The target was an Acinetobacter protein containing a lysozyme inhibitor LprI-like N-terminal domain, represented by this sequence: MMKYLTNLIFYAFLSTSICSIAYAKCNQTDQLQTYSCMEQQLKTDKVKMNKIYQRIYQQYDAKNKALLEKAQKAWLSYRDAQCTELTGSLYYGAMGLASGFAHLDCEMNATQFRLKELTSLLEGQ

The starting design was a three-helix minibinder of 88 residues: VEKYFEKFKVLFQEFLNSVKETASVLNPQKRFVFLKYAKYVKKIIEEIYRELVSAVAKGESEEKLDEISQKLDKLLAEYAEIAEEFLQ

Computed backbone of the complex, before any changes:
Amino acid sequence: MMKYLTNLIFYAFLSTSICSIAYAKCNQTDQLQTYSCMEQQLKTDKVKMNKIYQRIYQQYDAKNKALLEKAQKAWLSYRDAQCTELTGSLYYGAMGLASGFAHLDCEMNATQFRLKELTSLLEGQ
Amino acid sequence: VEKYFEKFKVLFQEFLNSVKETASVLNPQKRFVFLKYAKYVKKIIEEIYRELVSAVAKGESEEKLDEISQKLDKLLAEYAEIAEEFLQ
């Protein structure tokens, strides 16, 4: 009894390392399924980011629209440099699925952070 | 039932040891990529564990528990092949 409960507590501790349920949409038990889920999540996040950007754009005057455009262009250039060019060079030599996971991780993190920044601008910052 | 959890514990520990050993010999650029990959393999392992716990709680057959255990074996075999490629 105690030994079995101790083992369950150990395995429950293993599970607690993923308490980020807010990102749990990709709870798959297969690598290809997880990769496909991440692709769909990234697509959804990009659509959401673009929607928030357009809502800010519509609220801004001509001066602030120009500044917002400048900021967004710079961010897109950063994302492409970081996630495609730098990441692509680091993965040169093709490590199969690992290069794909690293690319998606880079774009998902960048997009989620940009969503946070744009949401703050929209909410009256 | 207990045998499935003991197997899982052993294989998870071997995975963690493999990640540590592999990362320790990689150059910083490959190490960064490898650790990103290992992060997602770990997430998948944890999901398989949750499936095992759920199946045990539901009183599923040993055939079902074997199926879940085989997912772990397959995942770790795939991980080992990719980790070996990093060491090339």

All complexes described here were predicted, and the effects on binding were computed from their interfaces rather than measured.

The site had three main parts. The target's N-terminal helix offered F10, Y11 and L14, mostly to binder helix 1. Target N27 to T34, a polar loop running into a helix, met binder helices 2 and 3. Target M38, A98, F101 and D105 formed a largely hydrophobic surface with an acidic edge, occupied by binder Y37 and Y40. Each candidate was compared with its parent, the best design up to that point.

## Candidate 1: K9L + E47N

Binder K9, in helix 1, lay against target F10, while E47 in helix 2 rested on the target loop at N27, Q28 and T29. With both substitutions, computed binding went up, and this became the parent.

L9 touched target T6, N7 and F10, and binder F12 picked up target F13. N47 stayed against target N27 and hydrogen-bonded to the backbone of Q28. Leucine plausibly suited the aromatic neighbour, and a short amide the exposed backbone, but their contributions were not separated.

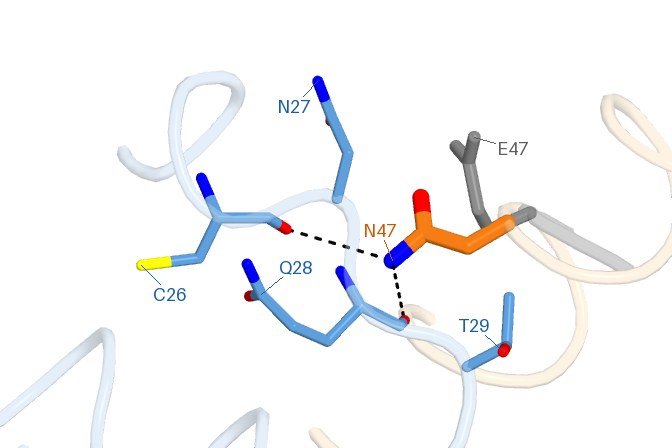
E47N beside target C26, N27, Q28 and T29, with the old side chain gray, the new one orange and target residues blue. Throughout, dashed lines are the polar contacts of just the one model drawn; the discussion ignores those that don't recur across predictions.

## Candidate 2: E46K

This substitution reversed the charge of a helix 2 residue that leaned on target L14. Predicted affinity was lower, and the parent was kept.

K46 contacted target S17 instead, and binder K42 lost its contact with target F13. Poorer packing along the target's N-terminal helix may have been the cost in this parent.

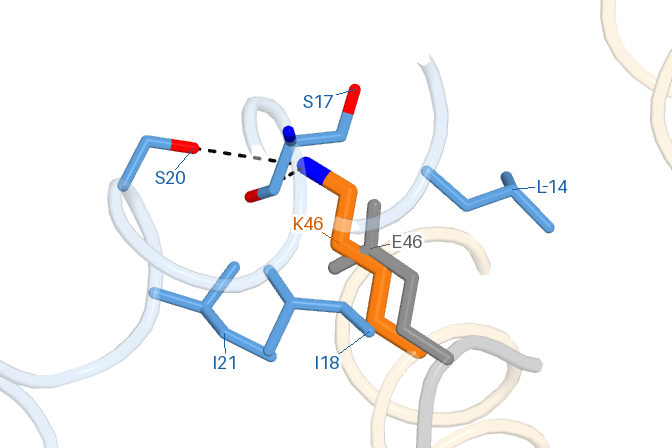
E46K with target L14, S17, I18, S20 and I21.

## Candidate 3: E6Y + K43M + E78Q + E85V

In the parent, E6 formed a salt bridge with target K3, and K43 grazed target Y23. On helix 3, E78 hydrogen-bonded to target Q31, and E85 just reached target A94 and M95. The set was predicted to be beneficial, and all four were carried forward.

M43 settled against target I21, Q78 kept the bond to target Q31, V85 skimmed target A94, and Y6 had no stable partner. Contacts from binder F12 to target F10 and from binder K42 to target F13 were lost. Removing charges from the rim may have made it cheaper to shed water there, but no single substitution could be credited.

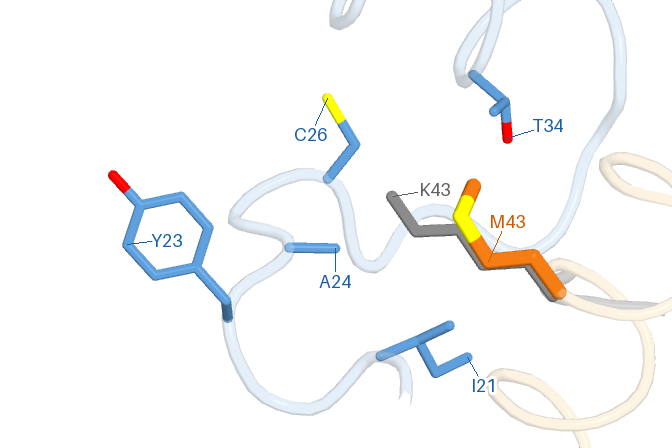
K43M among target I21, Y23, A24, C26 and T34.

## Candidate 4: L9P + K36H

Binder L9 sat on target F10, and K36 lay across target A102 and D105, forming a salt bridge with the latter. Computed binding went down.

P9 made no consistent contact, while H36 still touched target A102 and D105 without the salt bridge. Proline lacks the backbone NH that a helix needs, so a disturbed helix 1 was a reasonable suspect, although the histidine could also have contributed.

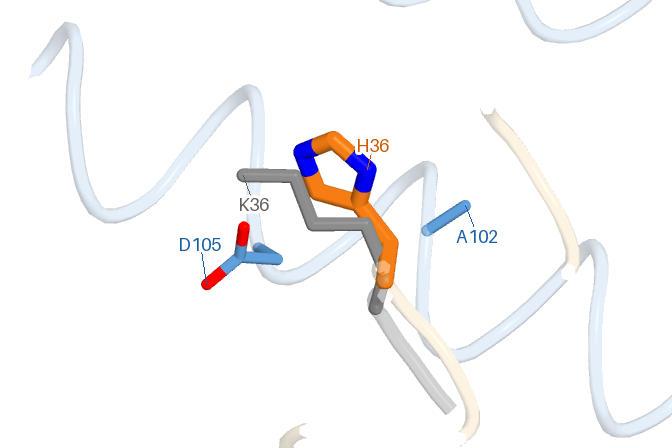
K36H next to target A102 and D105.

## Candidate 5: F5E + Y37M

Two binder aromatics were replaced: F5, which touched target F10, and Y37, which hydrogen-bonded to target Q31 and fitted against Q31, A98 and F101. Predicted affinity was far lower.

The binder could no longer be placed reliably, so there were no new contacts to read. Methionine offers neither tyrosine's flat ring nor its hydroxyl, and glutamate put a charge beside a hydrophobic target residue. Either could have undermined the interface.

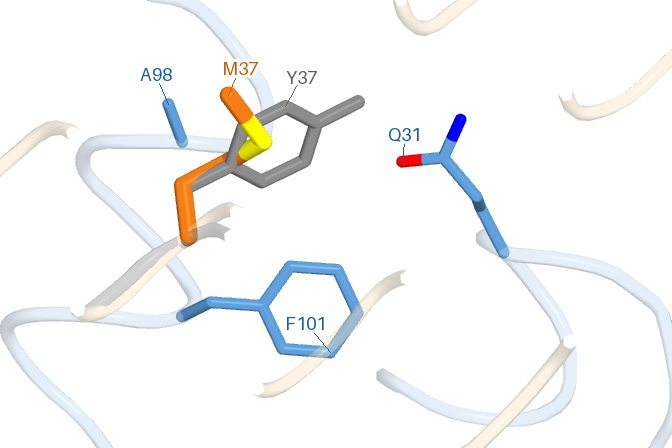
Y37M laid onto the parent's pose, with target Q31, A98 and F101.

## Candidate 6: M43V

Binder M43, in contact with target I21, was shortened to valine. The substitution was predicted to be neutral, and methionine stayed.

V43 had no persistent contact with the target. The methionine's reach to target I21 therefore seemed to be worth little by itself.

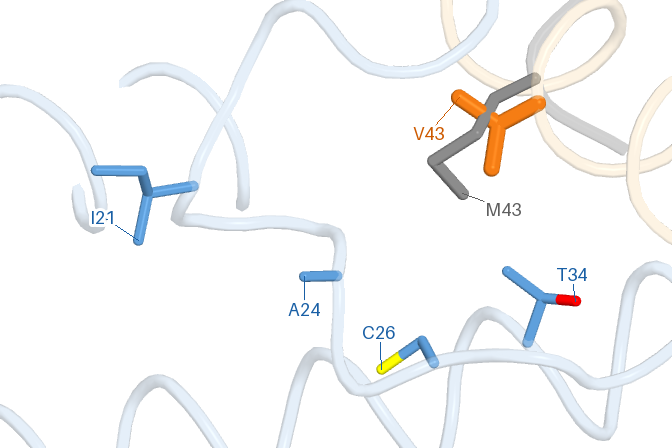
M43V near target I21, A24, C26 and T34.

## Candidate 7: E2D + E46K

Binder E2 only brushed target K3, and in this parent E46 hydrogen-bonded to target S17. Computed binding was essentially unchanged, and neither substitution was kept.

D2 remained marginal. K46 preserved the bond to target S17 and lay against L14, while binder F12 regained target F10. E46K had been unfavorable in candidate 2, so its effect apparently depended on the surrounding sequence. The K42 contact it had cost there was already absent here.

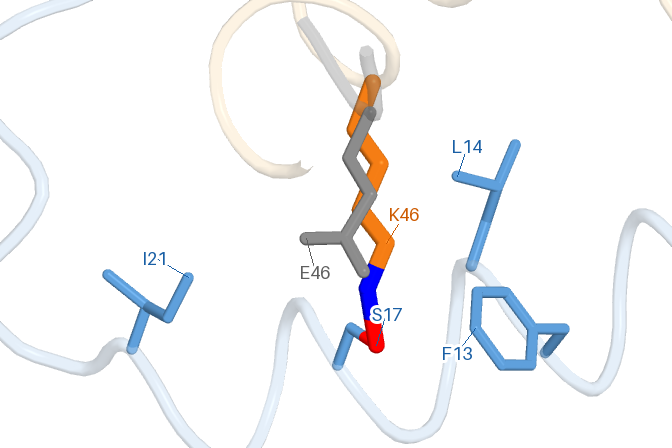
E46K with target F13, L14, S17 and I21.

## Candidate 8: I44S + L75S

Binder I44 nestled against target T29, Q31 and T34, and L75 met Q31 from helix 3. With serine at both positions, computed binding went down sharply.

S44 hydrogen-bonded to target T34 and S75 to target Q31. Other contacts appeared, including a salt bridge from binder K74 to target D30, although Q78 lost its bond to target Q31. The new polar contacts apparently could not replace the hydrophobic bulk around that glutamine, which may also have braced the two binder helices.

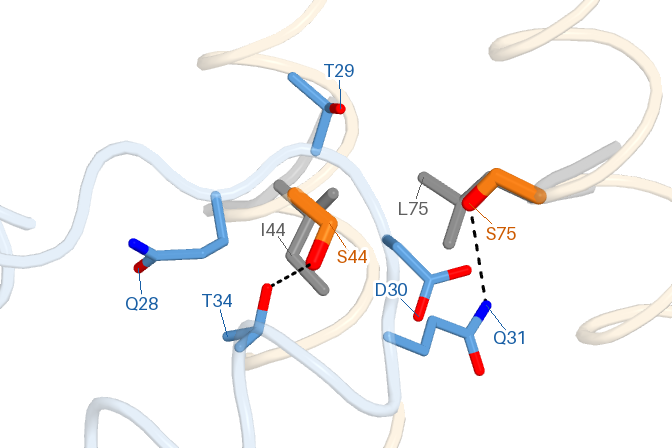
I44S + L75S around target Q28, T29, D30, Q31 and T34.

## Candidate 9: E46D

Binder E46, hydrogen-bonded to target S17, was shortened by a methylene with its charge intact. Predicted affinity stayed about level, and the parent remained.

D46 gave up the hydrogen bond and touched target I18. This suggested that the position could trade partners along the target helix at little cost.

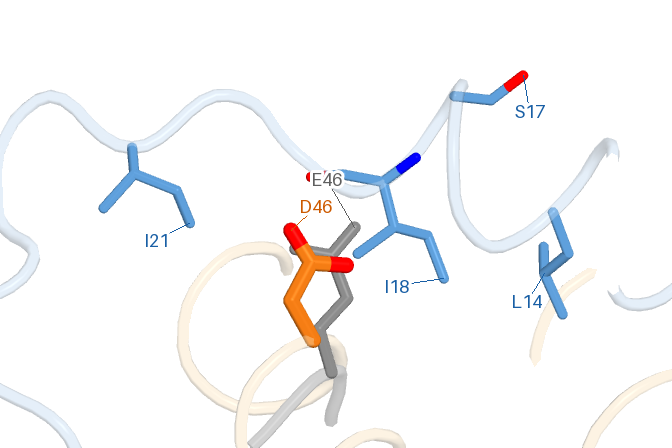
E46D alongside target L14, S17, I18 and I21.

## Candidate 10: E51K

Binder E51, in helix 2, made only glancing contact with target T29. Reversing its charge was predicted to be neutral, and the substitution was not retained.

The pose shifted, bringing K51 against target T29 and binder I44 against target D30. These added contacts brought no evident advantage, which fitted a peripheral role for position 51.

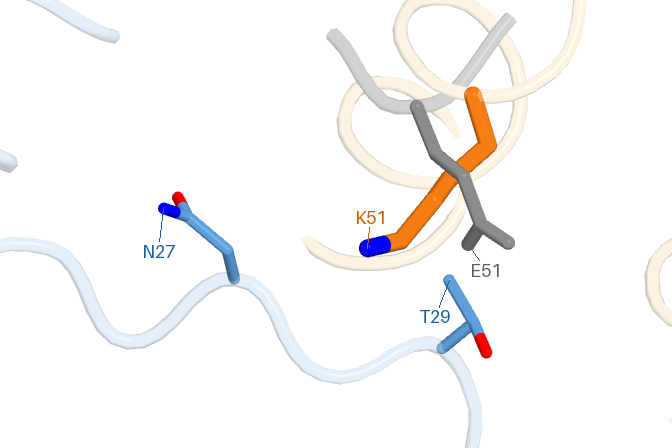
E51K near target N27 and T29.

## Candidate 11: F5E + L9K + E46K + N47E

Binder F5 and L9 both touched target F10, and E46 bonded to target S17. Binder N47 rested on target N27 and hydrogen-bonded to the backbone of C26 and Q28. The combination was predicted to be strongly deleterious.

No trustworthy pose emerged. Charged side chains had replaced both of those hydrophobic partners of target F10, and the amide that engaged the loop was gone. Weakening two parts of the site at once was a likely cause.

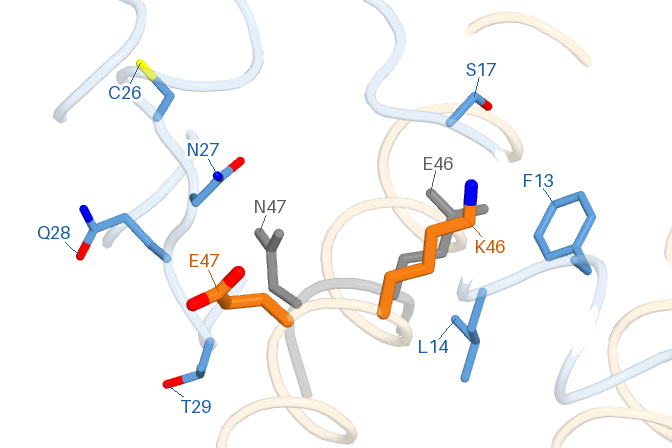
N47E + E46K with target F13, L14, S17 and the loop from C26 to T29.

## Candidate 12: Y37N + I82W

Binder Y37 lay against target Q31, A98 and F101, with a hydrogen bond to Q31. From helix 3, I82 scarcely reached target Q31 and A98. Predicted affinity was much lower for the pair.

Again the complex was too uncertain to interpret. Asparagine was probably too small to fill the tyrosine's place, and tryptophan may have crowded the same region. Together with candidate 5, this pointed to Y37 as an anchor, though neither changed it alone.

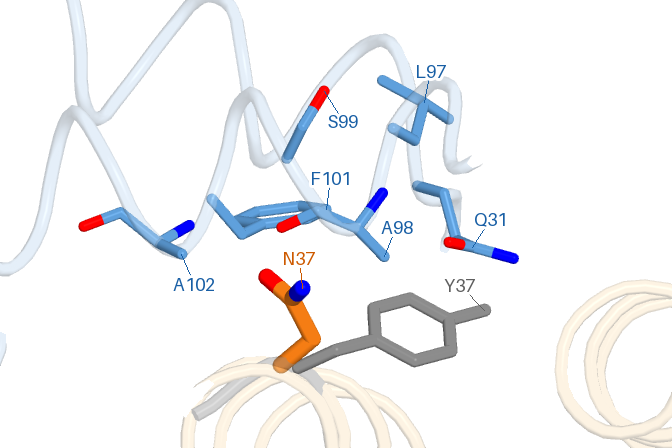
Y37N laid onto the parent's pose, among target Q31, L97, A98, S99, F101 and A102.

## Candidate 13: K36N + Y40E + N47S + L75Q

Binder K36 paired with target D105, while Y40 hydrogen-bonded to that aspartate and covered target M38 and F101. Binder N47 held the target loop's backbone, and L75 touched target Q31. Computed binding went down steeply.

The prediction gave no dependable placement. Y40E was chemically the most suspect, since it removed a ring from a hydrophobic surface and set an acid near target D105. The other substitutions also altered interface residues and could have shared the blame.

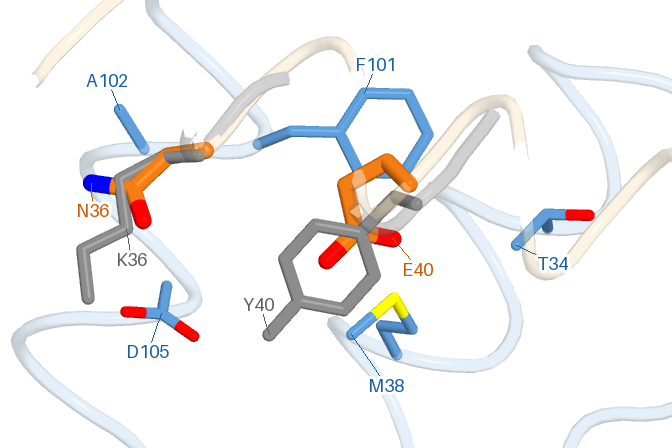
Y40E + K36N laid onto the parent's pose, with target T34, M38, F101, A102 and D105.

## Candidate 14: K36I

Isoleucine replaced the binder lysine that spanned target A102 and D105 and formed a salt bridge with D105. Predicted affinity was higher, and this became the parent.

I36 touched the same target residues without the charge pairing. As a lone substitution, it showed that the salt bridge was dispensable in the model. A compact hydrophobic side chain probably suited target A102 better and cost less to bury, while binder K39 and Y40 still supplied polar partners for target D105.

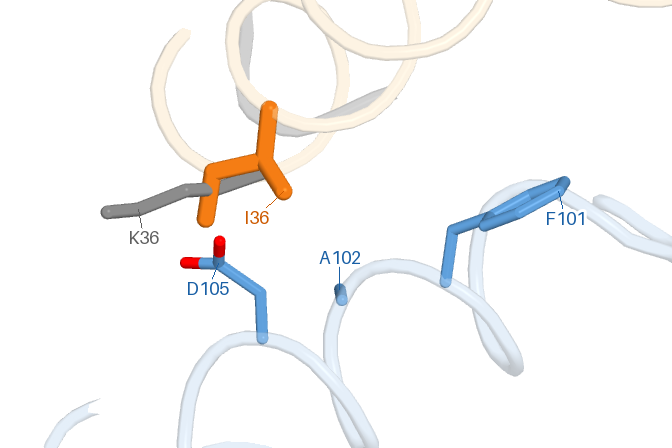
K36I beside target F101, A102 and D105.

## Candidate 15: F5M + K30I + Y40H + F86P

In this parent, F5 and K30 lightly touched target N7 and M95, respectively. Y40 contacted target Y23, M38 and F101 and bonded to D105, and binder F86 covered target M95 and A98. The set was predicted to be highly deleterious.

M5 reached target F10, and I30 remained marginal. H40 kept most of the tyrosine's contacts, including the hydrogen bond, but lost target Y23, and P86 had no lasting contact. Binder N47 also lost its bond to target C26, and L75 left target Q31. Reduced aromatic coverage and a proline in helix 3 were both plausible causes.

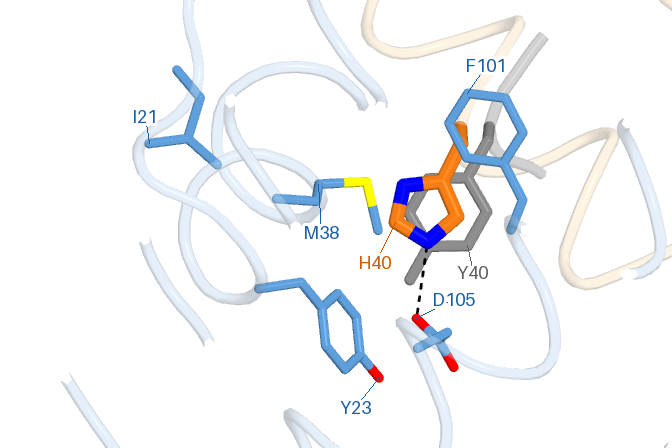
Y40H among target I21, Y23, M38, F101 and D105.

## Candidate 16: F32S + V33M + I44N + E46L

Binder F32 skirted target T87 and L90, and V33 touched target Y91. I44 sat against target T29, Q31 and T34, while E46 only grazed target L14 and S17. Computed binding went down by a wide margin.

S32 brushed target Y91, M33 spread over target Y91, M95, A98 and S99, and L46 met target I18 and I21. N44 hydrogen-bonded to target T34 and the Q28 backbone but no longer touched Q31, and binder N47 lost its bond to target C26. As in candidate 8, a polar residue at 44 accompanied a large loss despite new hydrogen bonds. This suggested a need for hydrophobic packing there, without isolating it.

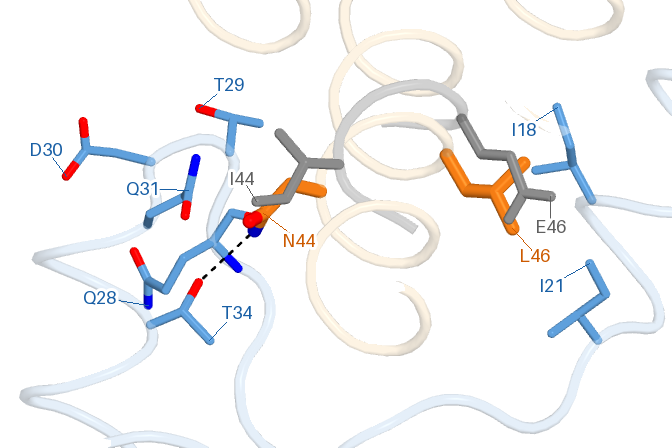
I44N + E46L with target I18, I21, Q28, T29, D30, Q31 and T34.

## The resulting design and the target's preferences

Candidate 14 was the best overall, with far higher predicted affinity than the start and a confidently modelled interface. It carried E6Y + K9L + K36I + K43M + E47N + E78Q + E85V.

Its sequence was: VEKYFYKFLVLFQEFLNSVKETASVLNPQKRFVFLIYAKYVKMIIENIYRELVSAVAKGESEEKLDEISQKLDKLLAQYAEIAEVFLQ

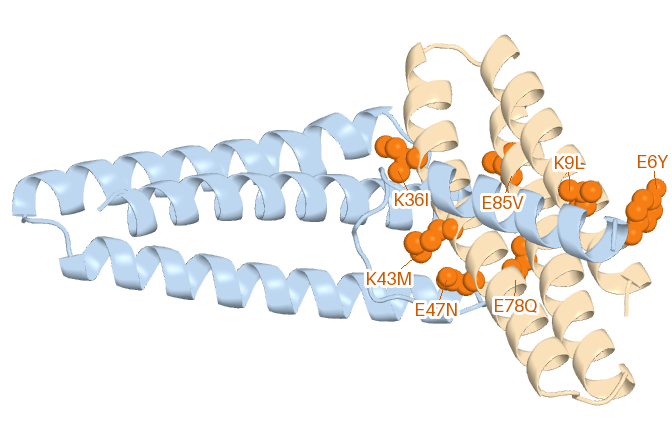
The whole final complex, with the target pale blue, the binder pale orange and side chains that differ from the start as orange spheres.

The predictions favored an interface centred on binder helix 2. Tyrosines at 37 and 40 covered the surface around target F101 while hydrogen-bonding to target Q31 and D105, respectively. Aliphatic bulk at binder 44 and 75 enclosed target Q31. At binder 36, isoleucine was preferred to lysine, the only gain traced to a single substitution, with K39 still providing a salt bridge to target D105.

Around that centre, the favored designs had asparagine at 47 to engage the target loop's backbone, hydrophobic L9, F12 and Y49 against the target's N-terminal helix, and F86 over target M95 and A98. Binder positions 2, 43 and 51 tolerated the alternatives tried, while the response at 46 depended on context.

The predictions disfavored combinations that removed the central tyrosines, made 44 or 75 polar, placed charges against target F10, or put proline into a binder helix. Most of that evidence came from grouped substitutions, but extra hydrogen bonds repeatedly failed to make up for lost hydrophobic packing in computed binding.